Biochemist: The target is a GyrI-like small molecule binding domain-containing protein from Bacillales.

Target sequence: MEIVIETILNIEGNRGLRRGTFHVLDREFKKNPTFTAAVTAYEWIQSQIRESGFRQTVIEKVTWNENNDITEDVKQIRPIIKDDLPF

Starting minibinder: NKAKIKIKKIGDKTVELEIVKLPVKKGASVEINARFEDDELIFEVDIKKADGLSLEIRNTVQNVKSLKSRRRAVLSQVALIERILDKELN

A model of the two together, with the target as the first chain:
């Protein structure tokens, strides 16, 4: 199935809105839609930070399908690694 | 192949752009619009990928008052959009 993710990031003072469509697995989405969307958004935000040259980024807002605010859910996503990510 | 966007003119309110080259030749489309509103540069990009997925971008660069800062902001945004297109359309 497809969901729409919108991110509003502030990258060193420049505000960027991105809205994109994503394929998600129906099974995973039905089990936990908030988590599935948050992981998808987290991975996309990492990509956007990389594109910017790893500049300091503030996550201002993240939603899926317009009205489902997952900003805090995305901020809590952590990979299991020794090094911390910038958020 | 890499994306190439030519800056044709930087006017008082509008930025005229031309997409010279895209990384993929068919099944994808890109539209770019850029303008100044007050002291802000606004870039809008609509990307439709060959697989039917879409990406919409709206970047705002604040405090672009001088001609020099406006030119720098346009160049920086074009370079960023080219990098995004190289990633999304390859």

Structural biologist: Every structure and outcome here is computed, with nothing measured in a lab.

Biochemist: Does predicted binding survive changing the binder's Ser54 to Leu?

Structural biologist: No, it weakens sharply. Ser54 sits in the binder's fifth strand, pairing backbone to backbone with target Thr21. The leucine variant cannot be placed reliably, so its contacts offer no explanation.

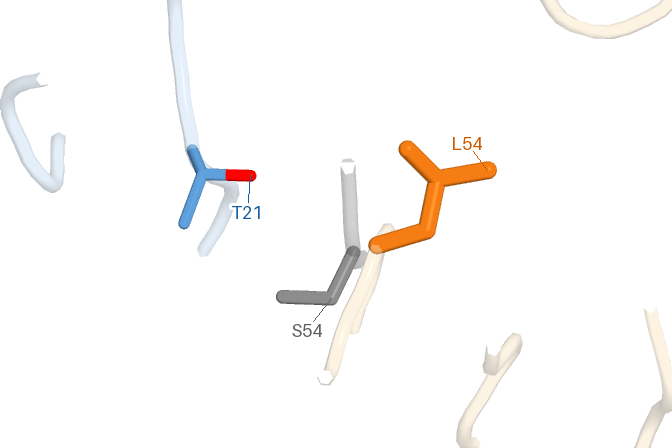
Ser54 to Leu near target Thr21, overlaid on the earlier pose, with the old side chain gray, the new orange and target residues blue. In every panel, a dashed line is a polar contact in that particular model; the text goes by what most predictions agree on, which may be fewer bonds.

Biochemist: If we change Lys87 to Arg, in the binder's helix, do we lose affinity?

Structural biologist: Yes, predicted affinity falls. Arginine keeps the salt bridge to target Glu51, but loses the hydrogen bond to target Ser47 and approaches target Arg18, which may repel it. Binder Leu80 and Arg83 also lose their contacts with Glu51.

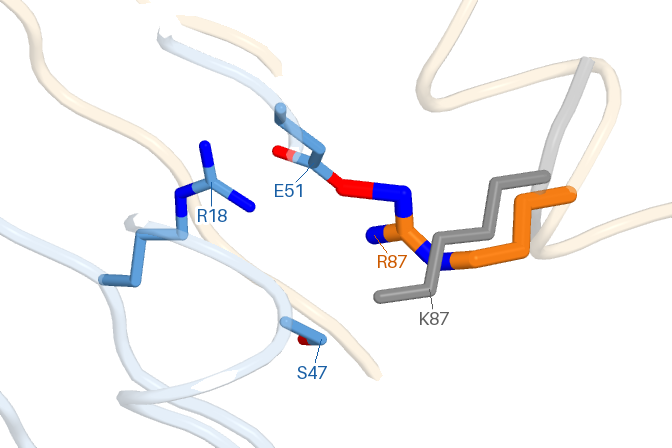
Lys87 to Arg, with target Arg18, Ser47 and Glu51.

Biochemist: Would you expect Asn59 to His, Arg83 to Lys and Ile84 to Tyr together to help the binder?

Structural biologist: No, they should hinder engagement severely. Originally, strand residue Asn59 grazes the target, while in the helix Arg83 hydrogen-bonds to target Glu51's backbone and Ile84 rests against target Arg18 and Glu51. Tyrosine might crowd that spot, but the variant has no dependable pose and no single change can be blamed.

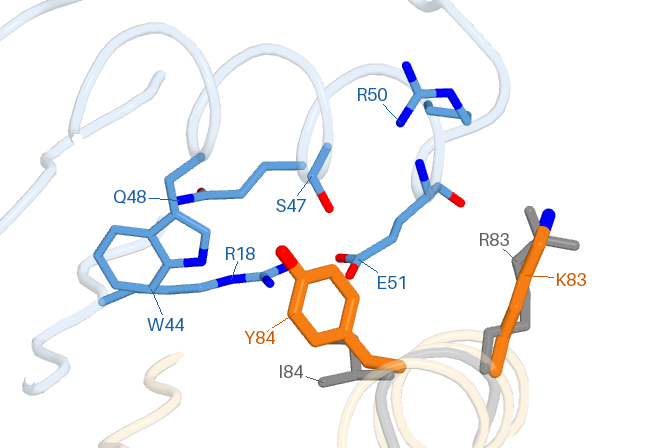
Ile84 to Tyr and Arg83 to Lys on the earlier pose, near target Arg18, Trp44 and Glu51.

Biochemist: With Ser54 to Trp, does the binder hold on less or more avidly?

Structural biologist: More avidly, by prediction, making this the best design so far. Tryptophan keeps the hydrogen bonds to target Thr21 and adds packing across target Val4, Arg19, Gly20 and Thr21. Since leucine fares badly, the broad, flat ring probably matters more than greasiness alone.

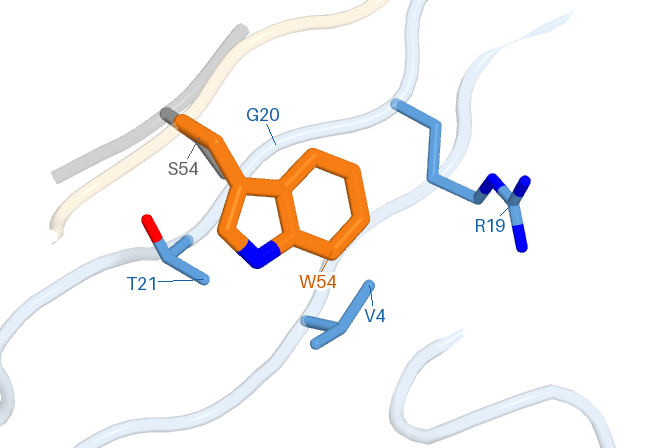
Ser54 to Trp, with target Val4, Arg19, Gly20 and Thr21.

Biochemist: From that new binder, is Trp54 to Asp an upgrade or a downgrade?

Structural biologist: A large predicted downgrade. Backbone pairing with target Thr21 remains, but the ring's packing disappears, and the short aspartate forms no compensating salt bridge with target Arg19.

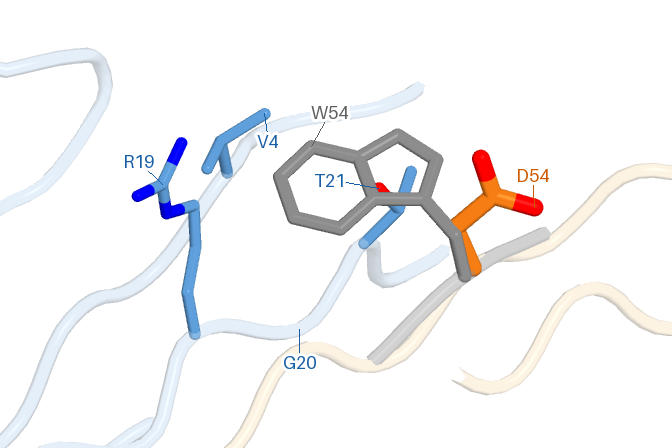
Trp54 to Asp, with target Val4, Arg19, Gly20 and Thr21.

Biochemist: So if I change the binder's Gln62 to His, does binding go down?

Structural biologist: Yes, predicted binding drops steeply. This loop glutamine only brushes target Gly13 and Asn14, and the variant's placement is uncertain, so the contacts don't explain the loss.

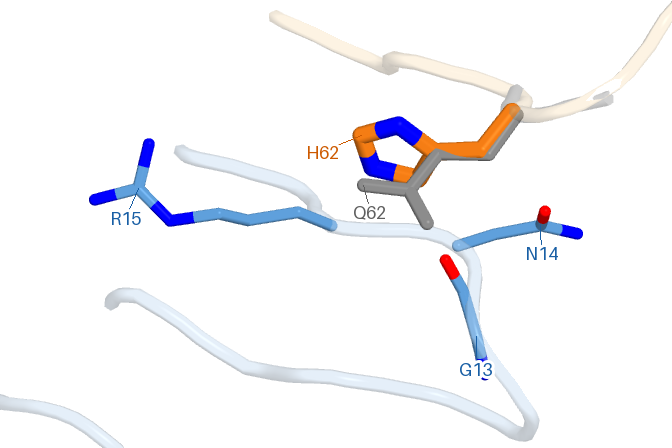
Gln62 to His on the earlier pose, with target Gly13, Asn14 and Arg15.

Biochemist: Does binding come through intact if binder Val61 changes to Leu?

Structural biologist: No, it is predicted to weaken greatly, with no reliable arrangement of the complex. Val61 ends the strand, against target Asn14. The shorter, beta-branched valine may fit better or help keep the strand extended.

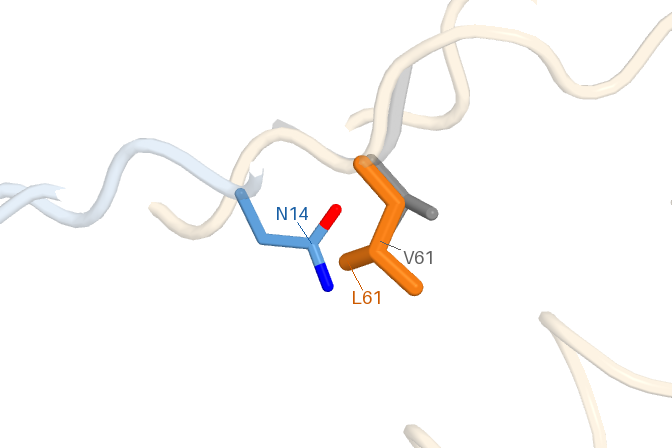
Val61 to Leu on the earlier pose, beside target Asn14.

Biochemist: If we combine Trp54 to Gln, Glu56 to Gln and Thr60 to Asp in that strand, do we lose affinity?

Structural biologist: Yes, predicted affinity plunges, and no convincing pose emerges. The changes remove the ring and the charge behind Glu56's salt bridge to target Arg19. They also put a poor strand former where Thr60 pairs with target Arg15. Any of these could contribute.

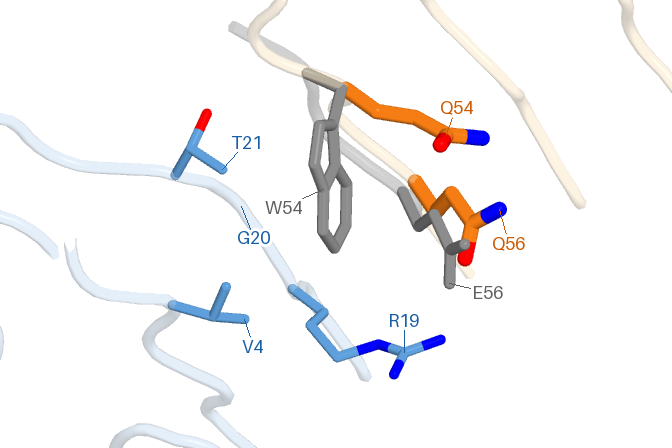
Trp54 to Gln and Glu56 to Gln on the earlier pose, near target Val4, Arg19 and Thr21.

Biochemist: Would you expect Thr60 to Met to help this binder engage the target?

Structural biologist: No, I would expect much poorer engagement. Threonine's backbone pairs with target Arg15, whereas methionine's pairs with target Arg19 and Thr21, with packing against target Phe22. That suggests the strand has slipped out of register. Binder Leu53 also leaves target Glu2, and binder Ile84 leaves target Arg18.

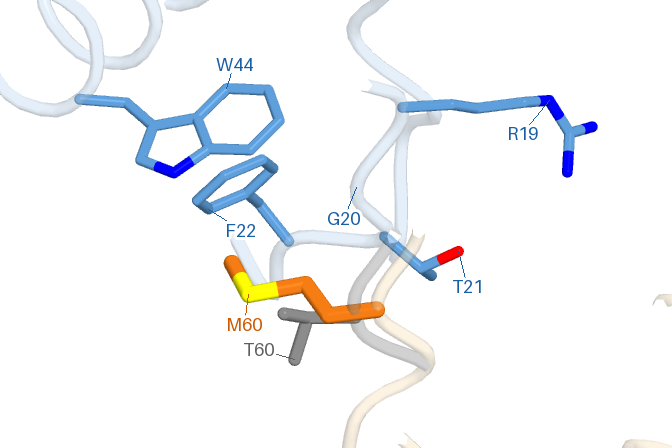
Thr60 to Met, with the old binder overlaid on the new pose, near target Arg19, Thr21 and Phe22.

Biochemist: Does the Leu53 to Lys variant bind less or more avidly than the best design so far?

Structural biologist: More avidly in the prediction, so Lys53 is carried forward with Trp54. At this strand position leucine touches target Glu2, Thr21 and His23, while lysine keeps only Thr21. A positive charge near Glu2 may help, but no salt bridge appears, so the contacts leave the gain unexplained.

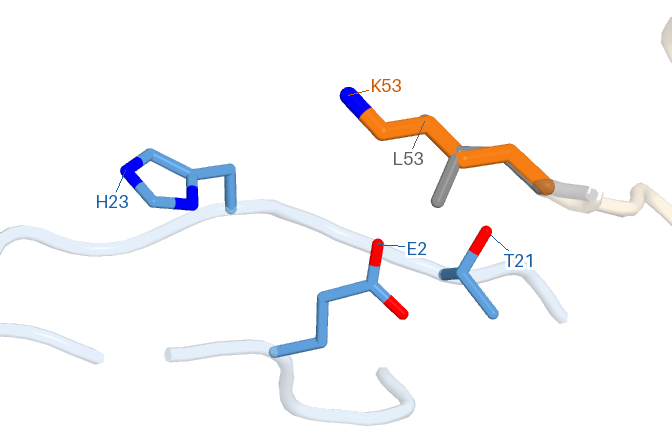
Leu53 to Lys, with target Glu2, Thr21 and His23.

Biochemist: Is a binder with Lys53 to Met, Trp54 to Gln and Thr60 to Gln an upgrade or a downgrade?

Structural biologist: A predicted downgrade. Met53 regains leucine's contacts and both glutamines keep their backbone pairing, but the ring's packing goes, as does binder Gln62's hydrogen bond to target Asn14. Losing tryptophan is a plausible cause, though this variant doesn't isolate it.

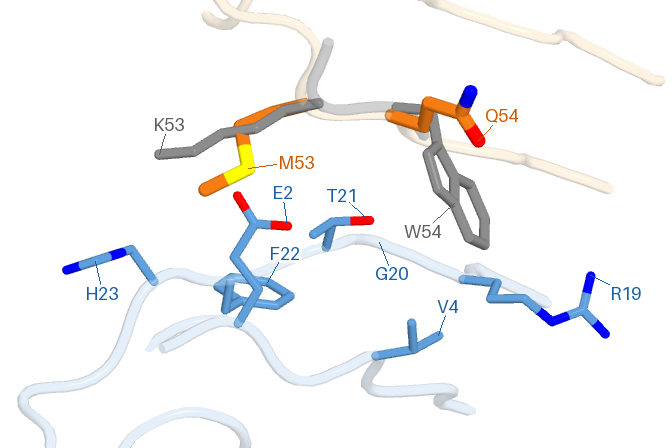
Trp54 to Gln and Lys53 to Met, near target Glu2, Val4, Thr21 and His23.

Biochemist: So if I change the binder's Leu55 to Ile, does binding go down?

Structural biologist: No, computed binding holds about steady. This strand residue trades contact with target Trp44 for contact with target Arg18, apparently an even exchange. Leu55 stays.

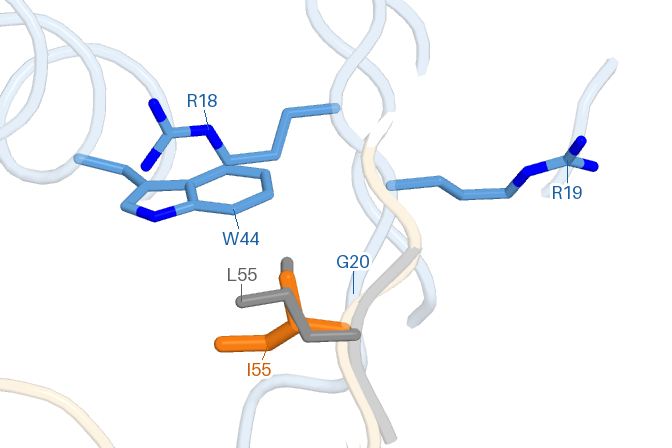
Leu55 to Ile, near target Arg18 and Trp44.

Biochemist: With Lys53 now in the binder, does binding survive Trp54 to Asp intact?

Structural biologist: No, modelled binding weakens. Aspartate hardly reaches the surface that tryptophan covers. Binder Arg58 also loses its packing against target Leu17, and binder Gln62 its hydrogen bond to target Asn14, suggesting that the ring helps seat the whole strand.

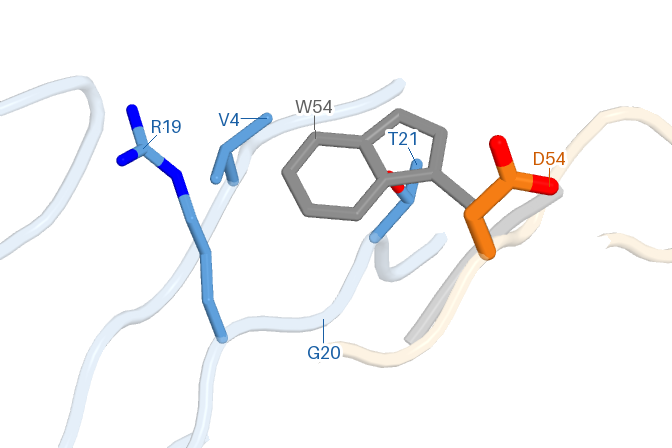
Trp54 to Asp, beside target Val4, Arg19, Gly20 and Thr21.

Biochemist: If the binder takes Lys53 to Asn, Asn59 to Tyr and Leu80 to Phe, do we lose affinity?

Structural biologist: Yes, predicted affinity falls. Asn53 hydrogen-bonds to target Thr21, Tyr59 gains packing along target Asn14, Arg15 and Gly16, and Phe80 meets target Glu51 as leucine does. However, binder Arg83 loses its hydrogen bond to Glu51's backbone. Added contacts evidently don't guarantee improvement, and the individual effects can't be separated.

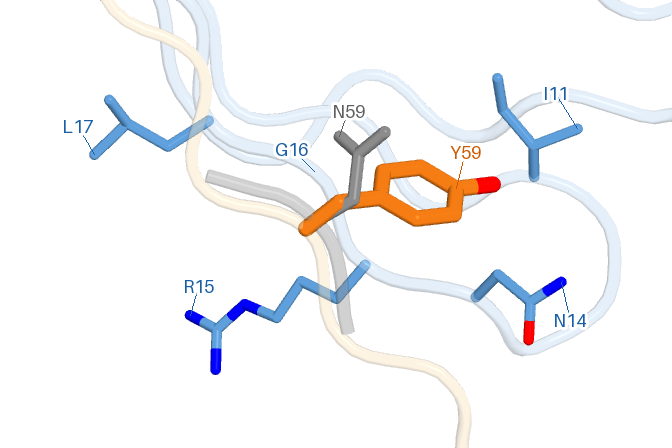
Asn59 to Tyr, near target Asn14, Arg15 and Gly16.

Biochemist: Would you expect Thr60 to Glu, Gln62 to Asn and Val64 to Ala to help the binder?

Structural biologist: Yes, they are predicted to help, and all three are kept. Glu60 preserves backbone pairing with target Arg15, whose charge it may complement, though no salt bridge appears. In the loop, Asn62 retains the hydrogen bond to target Asn14 and adds one to target Gly13's backbone, while position 64 makes no lasting contact either way. Binder Lys53 also gains packing against target Glu2. No one change can claim the credit.

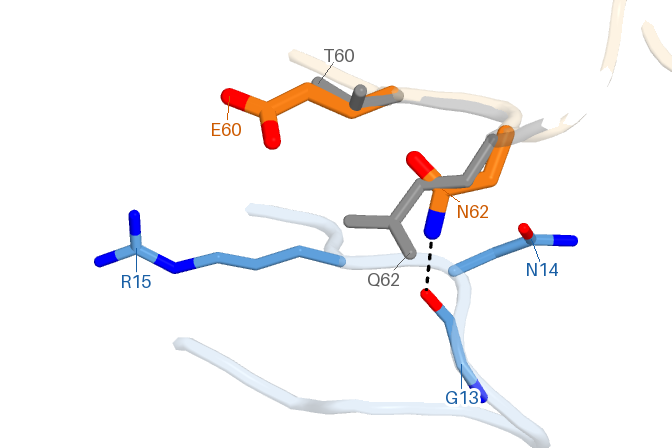
Gln62 to Asn and Thr60 to Glu, with target Gly13, Asn14 and Arg15.

Biochemist: Does the Leu55 to Glu variant bind less or more avidly than that design?

Structural biologist: About equally avidly, by prediction, so Leu55 stays. Glutamate still lies against target Trp44 and adds a salt bridge to target Arg18. Perhaps offsetting this, binder Ile84 loses contact with Arg18, and binder Lys87 approaches the similarly charged target Arg50.

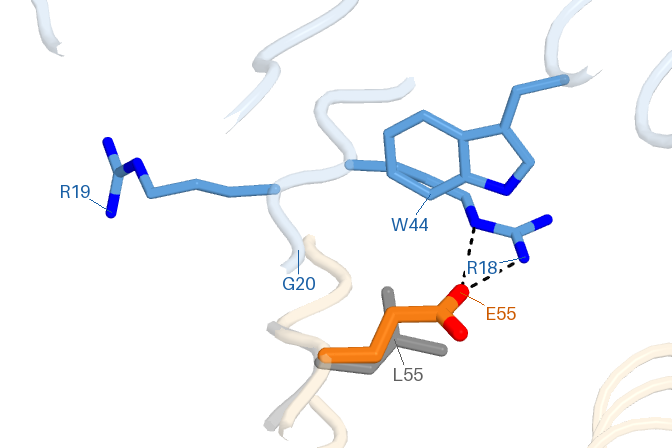
Leu55 to Glu, near target Arg18 and Trp44.

Biochemist: Which design is best overall?

Structural biologist: The one carrying Leu53 to Lys, Ser54 to Trp, Thr60 to Glu, Gln62 to Asn and Val64 to Ala. Its interface is confidently modelled, and its predicted binding is far better than the starting design's.

Final sequence: NKAKIKIKKIGDKTVELEIVKLPVKKGASVEINARFEDDELIFEVDIKKADGKWLEIRNEVNNAKSLKSRRRAVLSQVALIERILDKELN

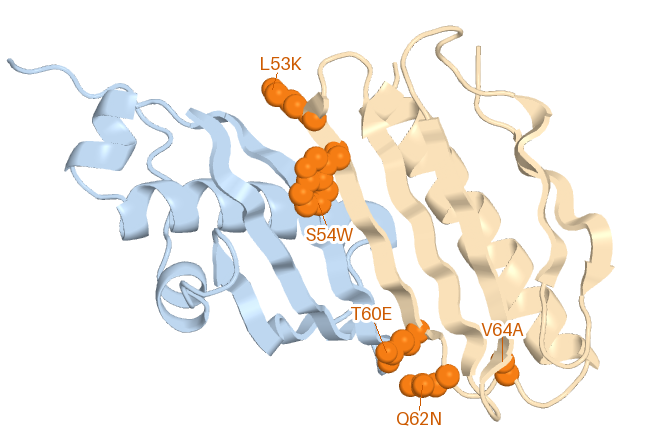
The final complex, with the target pale blue, the binder pale orange and side chains that differ from the start as orange spheres.

Biochemist: What does this target want from a binder?

Structural biologist: The predictions favor a strand held in register, with binder positions 54, 56, 58 and 60 pairing with the backbone of target Thr21, Arg19, Leu17 and Arg15, respectively. Along it, they favor lysine at 53, tryptophan's broad ring at 54 and, as a set, Glu60, Asn62 and Ala64. The best design also retains Glu56's salt bridge to target Arg19 and the packing of Ile57 and Ile84 against target Arg18. Lysine suits binder position 87, reaching target Ser47 and Glu51, while binder position 55 tolerates leucine, isoleucine or glutamate.

In the binder, the predictions argue against leucine or aspartate at 54, methionine at 60, leucine at 61, histidine at 62 and arginine at 87.